# Editing a minibinder against a DUF6894 protein

The target is a DUF6894 domain-containing protein from Hyphomicrobiales.

Target sequence: MGRYYFDLNNGDGRFVDEDGLEFDTREQAVDAASRILLDIARDEIPEMGRGIASISMRDAQSKPIGIISLTFLTEWFDESADQQNHADR

Starting binder, 93 residues: QTRRQRIIFAQFRLFIAKAKAQGDVSVEDAFKKILDILSKAGMSPAAKSTVRSRFKELVAEEDDDDGDDRPKLSPDKARKFIELIKELAKEED

Computed backbone of the complex, before any changes:
């Protein structure tokens, strides 16, 4: 049983978790980090063509124990904005 | 898009996601967290007073039973808090 901290990193910066959550096992904390990351990504991704978010886990003594990351990339086959700029020149 | 808006939004979203991962969060804990976030973001005392007033309205919409129970923050109330934060951050720009 221990307290774990879940710091968020996204395109806007790093957001430190000052409160933490308690779990019976590290495995439960790792599972929670995955759910936290997916929940945040679900809200942040729909309006972006690309994005990255990660959760950095720390233990009760503030020692880093791991990071879980999600990268969302959308590649369009027609990049009209770039082609349009070249065509105007 | 202001950096302040995105920072406030990300911090509260992290709080909500953590709460959902372990269970429910009390309305009182959510209120304390949003005030803390606004203070760290440098929001004015007027903005914090507005949040306090709107929070009281949201709590009053649910009849709390007598006793020491701590009502839980529903997903709908969490969304209303997020929209309130977005509006206040726009005013402070």
């Amino acid at each position: 049983m221990g307290r774990y901290y879940f710091d968020l990193n996204n395109g806007d910066g790093r957001f430190v978790d000052e409160d933490g959550l308690e779990f019976d096992t590290r495995e439960q904390a790792v599972d929670a980090a995955s759910r936290i990351l997916l929940d945040i990504a679900r809200d942040e991704i729909p309006e972006m063509g690309r994005g990255i978010a990660s959760i950095s886990m720390r233990d009760a003594q503030s020692k880093p124990i791991g990071i879980i990351s999600l990268t969302f990339l959308t590649e369009w086959f027609d990049e009209s904005a770039d082609q349009q700029n070249h065509a105007d020149r | 898009q202001t950096r302040r808006q995105r920072i406030i939004f990300a911090q509260f979203r992290l709080f909500i996601a953590k709460a959902k991962a372990q269970g429910d969060v009390s309305v009182e804990d959510a209120f304390k967290k949003i005030l803390d976030i606004l203070s760290k973001a440098g929001m004015s005392p007027a903005a914090k007073s507005t949040v306090r007033s709107r929070f009281k309205e949201l709590v009053a919409e649910e009849d709390d039973d007598d006793g020491d129970d701590r009502p839980k923050l529903s997903p709908d109330k969490a969304r209303k808090f997020i929209e309130l934060i977005k509006e206040l951050a726009k005013e402070e720009d």

Every structure here, and every verdict on whether an edit helps binding, is computed rather than measured.

## 1. Q11R and R13P

Both edits fall in the binder's first helix, where Q11 grazes the target's F15, and R13 lies against its D43 and forms a salt bridge with its E44. The mutant is predicted to destabilize the complex severely, and no reliable binding pose emerges. Proline is a likely culprit, since it removes the charge and interrupts the helix's backbone hydrogen bonds.

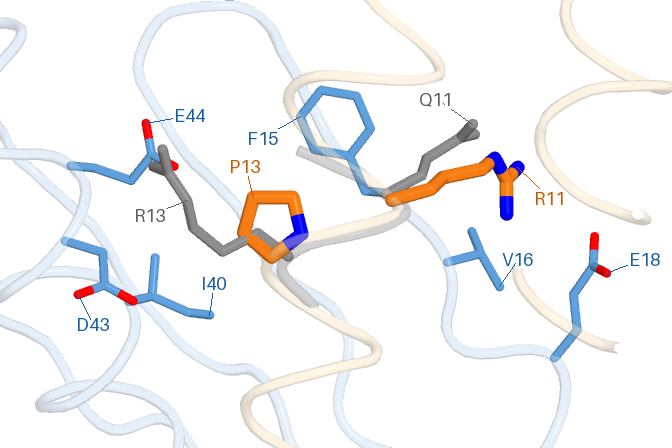
R13P and Q11R near the target's F15, D43 and E44, with old side chains gray, new ones orange and target residues blue. Dashes in these pictures mark polar contacts in a single prediction; the description keeps to bonds found in a majority of the models.

## 2. R6Y, I7V and L14S

Along the same helix, R6 pairs with the target's D12, I7 rests on its F15 and L14 on its L8. This mutant comes out far behind in the prediction, with no dependable pose. Losing a salt bridge while shrinking two hydrophobic side chains may leave too little to hold the helix down.

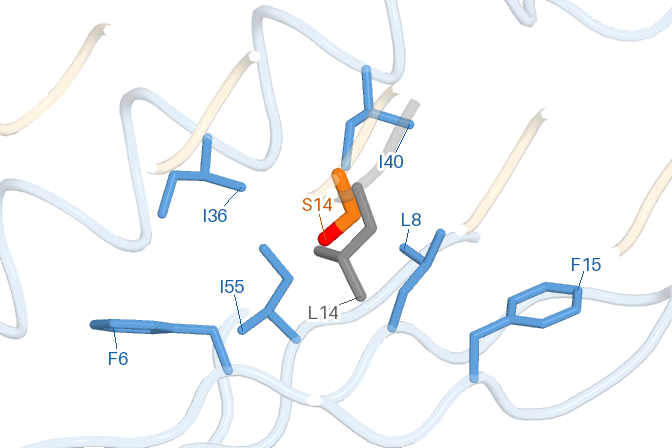
L14S with the target's F6, L8, F15, I36, I40 and I55.

## 3. L14V, K20V and A21Q

The binder's L14 meets the target's L8, K20 forms a salt bridge with the target's D39, and A21 touches the target's I36 while making a backbone hydrogen bond with its R35. A much weaker binder is expected, and its placement is uncertain. Valine may be too short at 14, and glutamine too long and polar at 21.

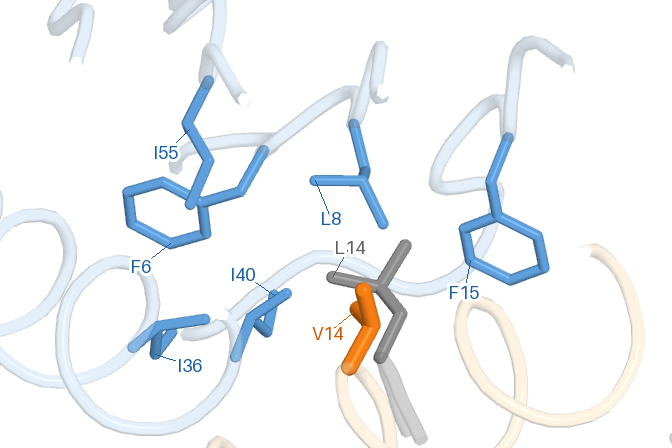
L14V among the target's F6, L8, F15, I36, I40 and I55.

## 4. R6V, A17K and K18H

R6 is the partner of the target's D12. The binder's A17 nestles against the target's I36, D39 and I40, while K18 runs along its G20, L21 and I36 and pairs with its D17. The prediction drops sharply, leaving no trustworthy pose. Lysine probably crowds a space that suits alanine, and the other edits give up salt bridges.

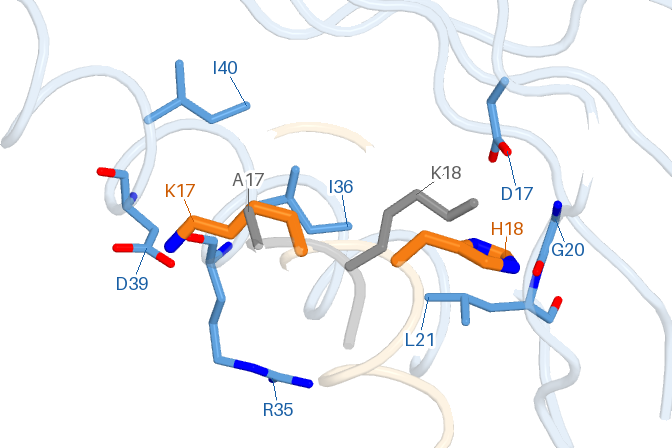
K18H and A17K, overlaid on the parent's pose, near the target's D17, L21, I36, D39 and I40.

## 5. A10G and K33P

A10 sits against the target's F15, and K33, in the second helix, forms a salt bridge with the target's D19. These edits are predicted to destabilize the complex. G10 only brushes the target's L8 and F15, and P33 scarcely reaches its D19. Beyond thinning the contacts, glycine and proline both tend to weaken helices.

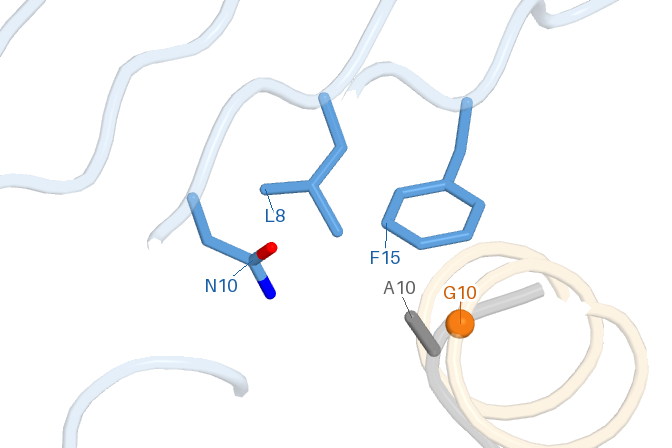
A10G beside the target's L8, N10 and F15.

## 6. R6M and R13Y

These two binder arginines form salt bridges with the target's D12 and E44, respectively. The mutant is expected to be a far weaker binder and has no convincing pose. Both replacements are comfortable enough in a helix, so the missing positive charge is a plausible cause.

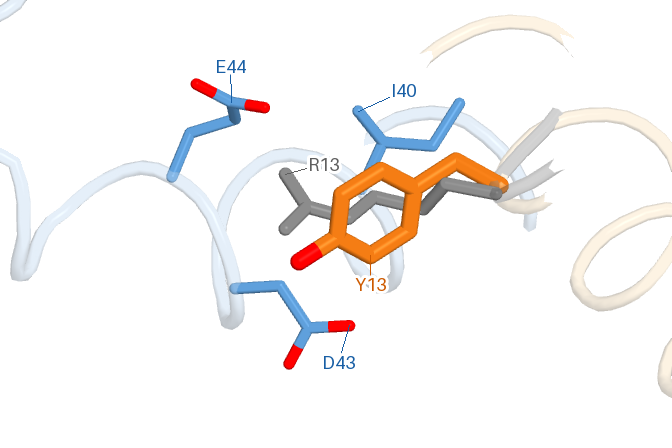
R13Y next to the target's I40, D43 and E44.

## 7. A10N, Q11L and A21V

In the first helix, A10 rests on the target's F15, Q11 grazes that same ring, and A21 meets the target's R35 and I36. The mutant comes out ahead in the prediction and becomes the parent.

The binder's new N10 lies against the target's L8 and F15 and hydrogen-bonds to the target's N10 and D12. L11 makes fuller contact with the target's F15, and V21 reaches its L21, F23, A32 and I36. Added hydrogen bonds and better hydrophobic packing probably explain the gain, though no edit can be credited individually.

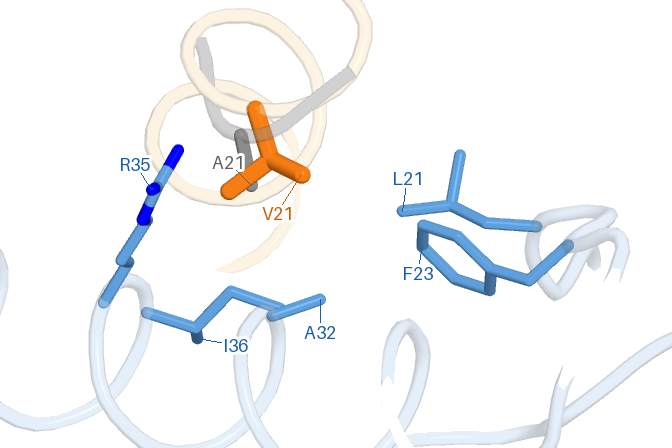
A21V among the target's L21, F23, A32, R35 and I36.

## 8. N10S, L11I and L14K

The parent's N10 hydrogen-bonds to the target's N10 and D12, its L11 covers the target's F15, and its L14 touches the target's L8 and D17. The predicted complex is greatly destabilized, with no clear pose. Serine may fall short of asparagine's partners, and lysine brings a charge into largely hydrophobic surroundings.

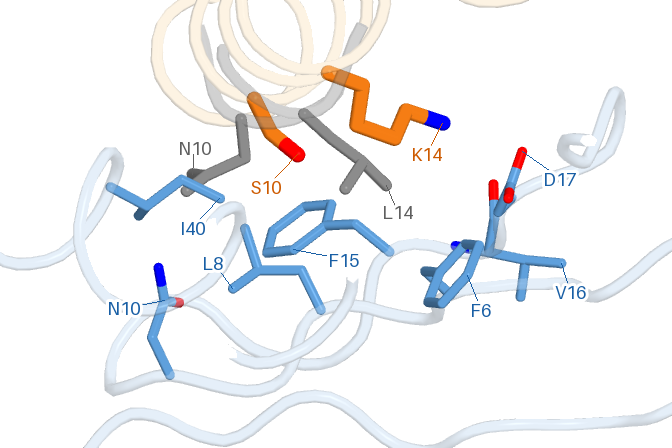
L14K and N10S, overlaid on the parent's pose, near the target's F6, L8, N10, F15 and D17.

## 9. Q1N and K18Y

Q1, at the binder's tip, only skims the target's D12. K18 lies along the target's L21 and I36 and pairs with its D17. Expect a much weaker binder: the prediction cannot place this mutant reliably. K18Y is the likelier cause, as a rigid ring cannot reproduce lysine's flexible stem and charged end.

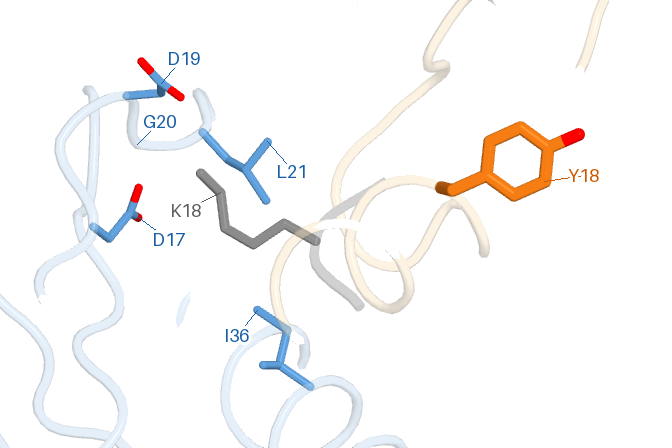
K18Y, overlaid on the parent's pose, with the target's D17, D19, G20, L21 and I36.

## 10. N10D and L11E

The binder's N10 and L11 both touch the target's F15, with the asparagine also hydrogen-bonding to the target's N10 and D12. The mutant falls behind in the prediction. E11 still touches F15, and D10 keeps the bond to the target's N10, but it loses the one to D12 and sits near the target's E44. Extra negative charge probably suits this acidic surface poorly.

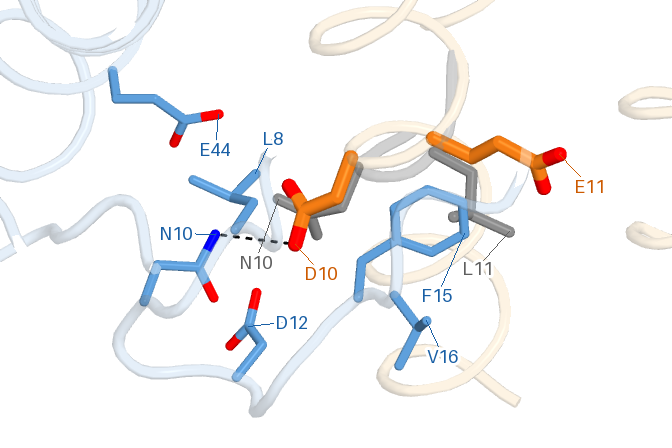
N10D and L11E near the target's L8, N10, D12, F15 and E44.

## 11. K77I and I85V

Both residues belong to the binder's fourth helix, and neither has a lasting contact with the target. The edits are predicted to stabilize the complex, and both are carried forward. The new side chains also stay off the interface, while the binder's R13 gains a salt bridge with the target's D39. The effect may be indirect, but the contacts do not show how.

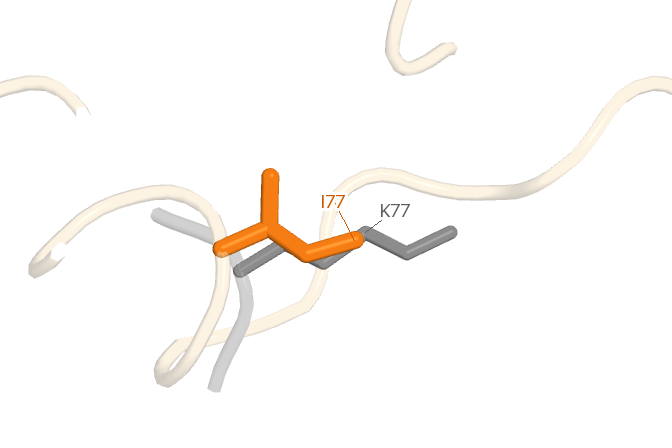
K77I, with no target residue close enough to draw.

## 12. K20R, D24L and D66V

K20 lies against the target's D39 and pairs with it, close to the target's positive R42. D24 and D66 are in binder loops, clear of the interface. This mutant is expected to be a weaker binder. R20 keeps the salt bridge but not the close packing, and the binder's V21 trades the target's F23 for I36. Altered packing or the hydrophobic loop edits could be responsible.

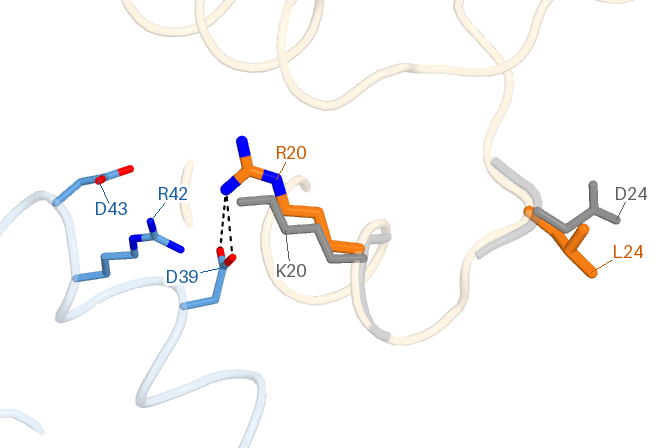
K20R and D24L, with the target's D39, R42 and D43.

## 13. L11W, K33L and K40V

L11 covers the target's F15, while the second helix's K33 and K40 pair with the target's D19 and E18. The mutant lands far behind the parent in the prediction. W11 spreads across the target's F15 and V16, but L33 and V40 lose touch with the target. The larger ring apparently cannot make up for the lost salt bridges, and may carry a cost of its own.

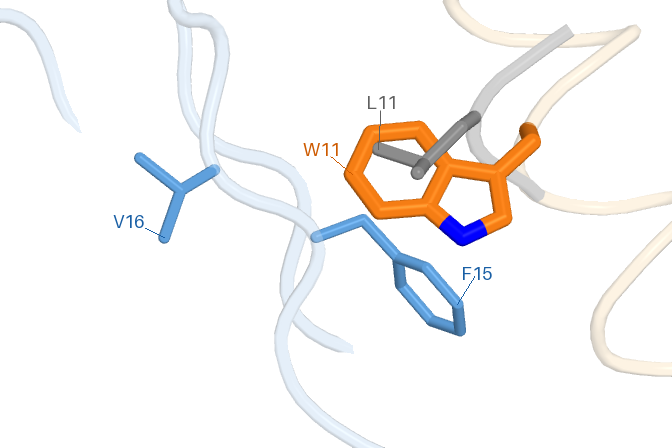
L11W against the target's F15 and V16.

## 14. F12L, P75R and A78R

F12 is in the binder's first helix, and P75 and A78 are in its fourth. None touches the target consistently. A stronger binder is expected, and this mutant becomes the parent.

The replacements make no steady contacts either, but the binder's R13 switches from the target's D39 to salt bridges with its E44 and E47. Added positive charge might help against an acidic target, though the contacts leave the cause open.

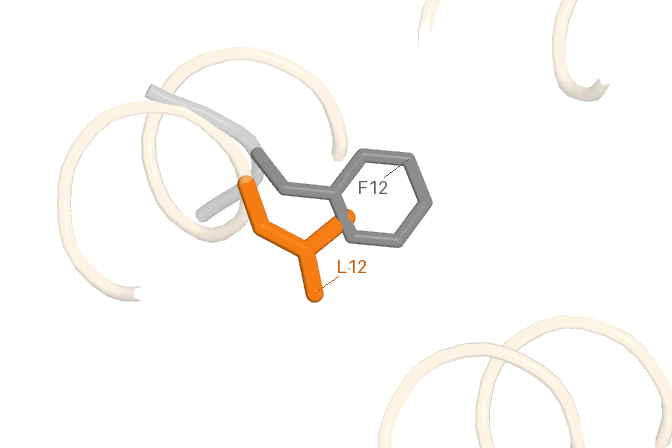
F12L, with no target residue within drawing range.

## 15. I7P and F15N

In the first helix, I7 now only brushes the target's F15, and the binder's own F15 is off the interface. The edits are predicted to destabilize the complex substantially. P7 still brushes the ring and N15 makes no contact, but the binder's K18 loses the target's I36, and V21 loses its L21. A distorted or poorly supported helix could explain losses so far from position 7.

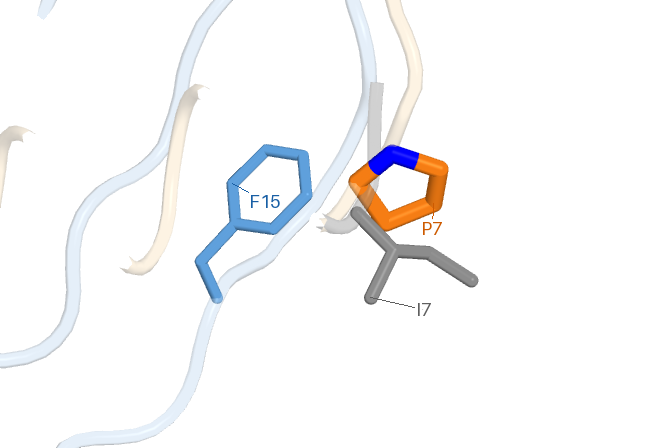
I7P beside the target's F15.

## 16. I7P, M43L and E91A

I7 lightly touches the target's F15, whereas the binder's M43, in a loop, and E91, in the fourth helix, have no regular target partners. The prediction puts this mutant far behind. The edited positions' contacts hardly change, yet the binder's R13 loses its bridge to the target's E44, and V21 slips off the target's L21. New salt bridges from the fourth helix do not compensate. Both I7P mutants fare badly, which points toward the proline.

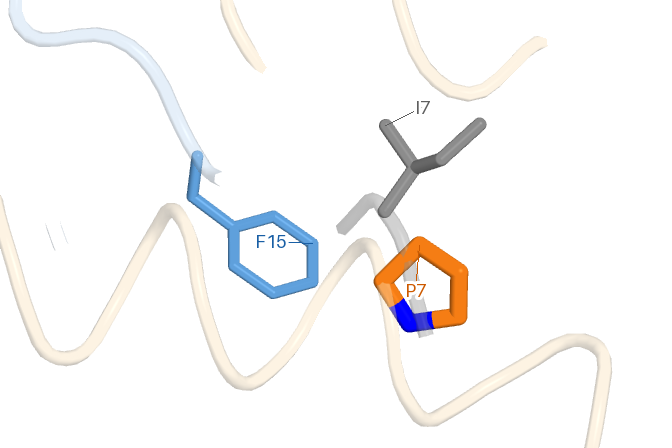
I7P with the target's F15.

## 17. R6H, L14F and V21E

R6 touches the target's D12, L14 its L8 and D17, and V21 its L21, F23 and R35. This is expected to be a far weaker binder, with no credible pose. Glutamate puts a charge against hydrophobic side chains, and phenylalanine may be too bulky at 14.

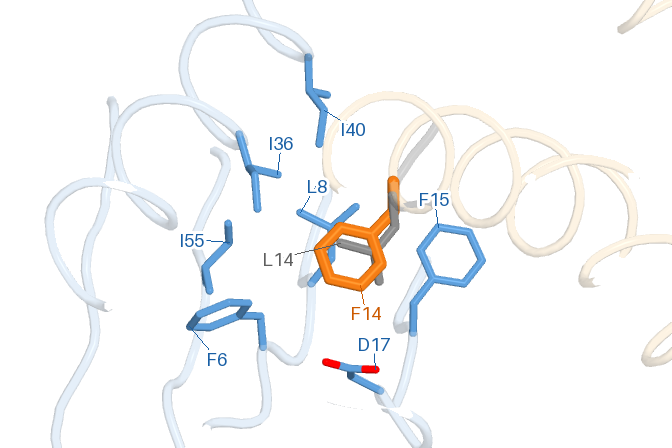
L14F among the target's F6, L8, F15, D17, I36, I40 and I55.

## 18. R6Y, L14F and D36P

R6 again starts beside the target's D12, and L14 against its L8 and D17. The binder's D36, in the second helix, sits near the like-charged target residue E18. The complex is predicted to be heavily destabilized, and the pose is unresolved. Any relief from repulsion is probably outweighed by a proline within the helix or by the aromatic replacements.

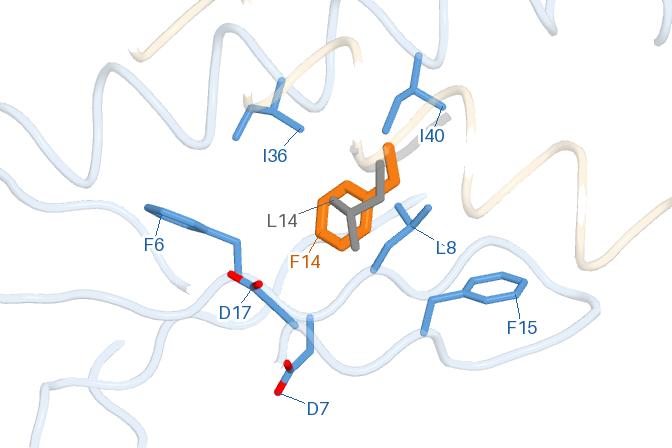
L14F near the target's F6, L8, F15, D17, I36 and I40.

## What this target wants

The best design is mutant 14, which carries A10N, Q11L, F12L, A21V, P75R, K77I, A78R and I85V. It comes out far ahead of the start in the prediction, with a confidently modelled interface.

Final sequence: QTRRQRIIFNLLRLFIAKAKVQGDVSVEDAFKKILDILSKAGMSPAAKSTVRSRFKELVAEEDDDDGDDRPKLSRDIRRKFIELVKELAKEED

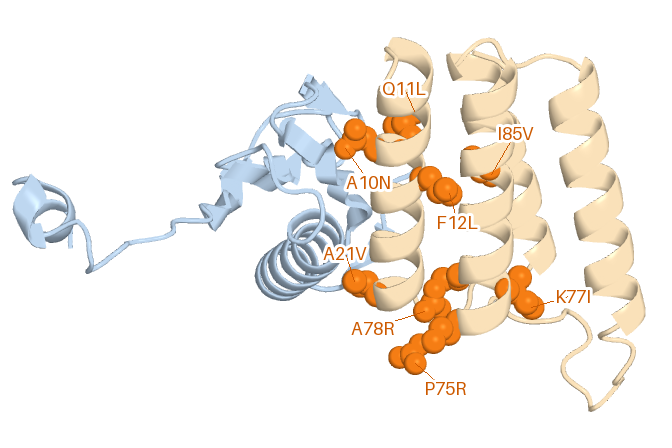
The final complex, with the target pale blue, the binder pale orange and side chains that differ from the start as orange spheres.

The predictions favor an intact first helix with closely fitted side chains: leucine at 11 for the target's F15, leucine at 14 for its L8, a small alanine at 17 against its I36 and I40, and valine at 21 for its L21 and F23. At binder position 10, they favor a neutral asparagine that hydrogen-bonds to the target's N10 and D12.

Around that core, they favor positive charge. The binder's R6 meets the target's D12, R13 its E44 and E47, K18 its D17, and K20 its D39. From the second helix, K33 and K40 pair with the target's D19 and E18.

The predictions argue against prolines in the first two helices, acidic residues at 10, 11 or 21, and replacing R6, L14 or K18. Every mutant combines edits, so these preferences are inferences from patterns, with no position tested alone.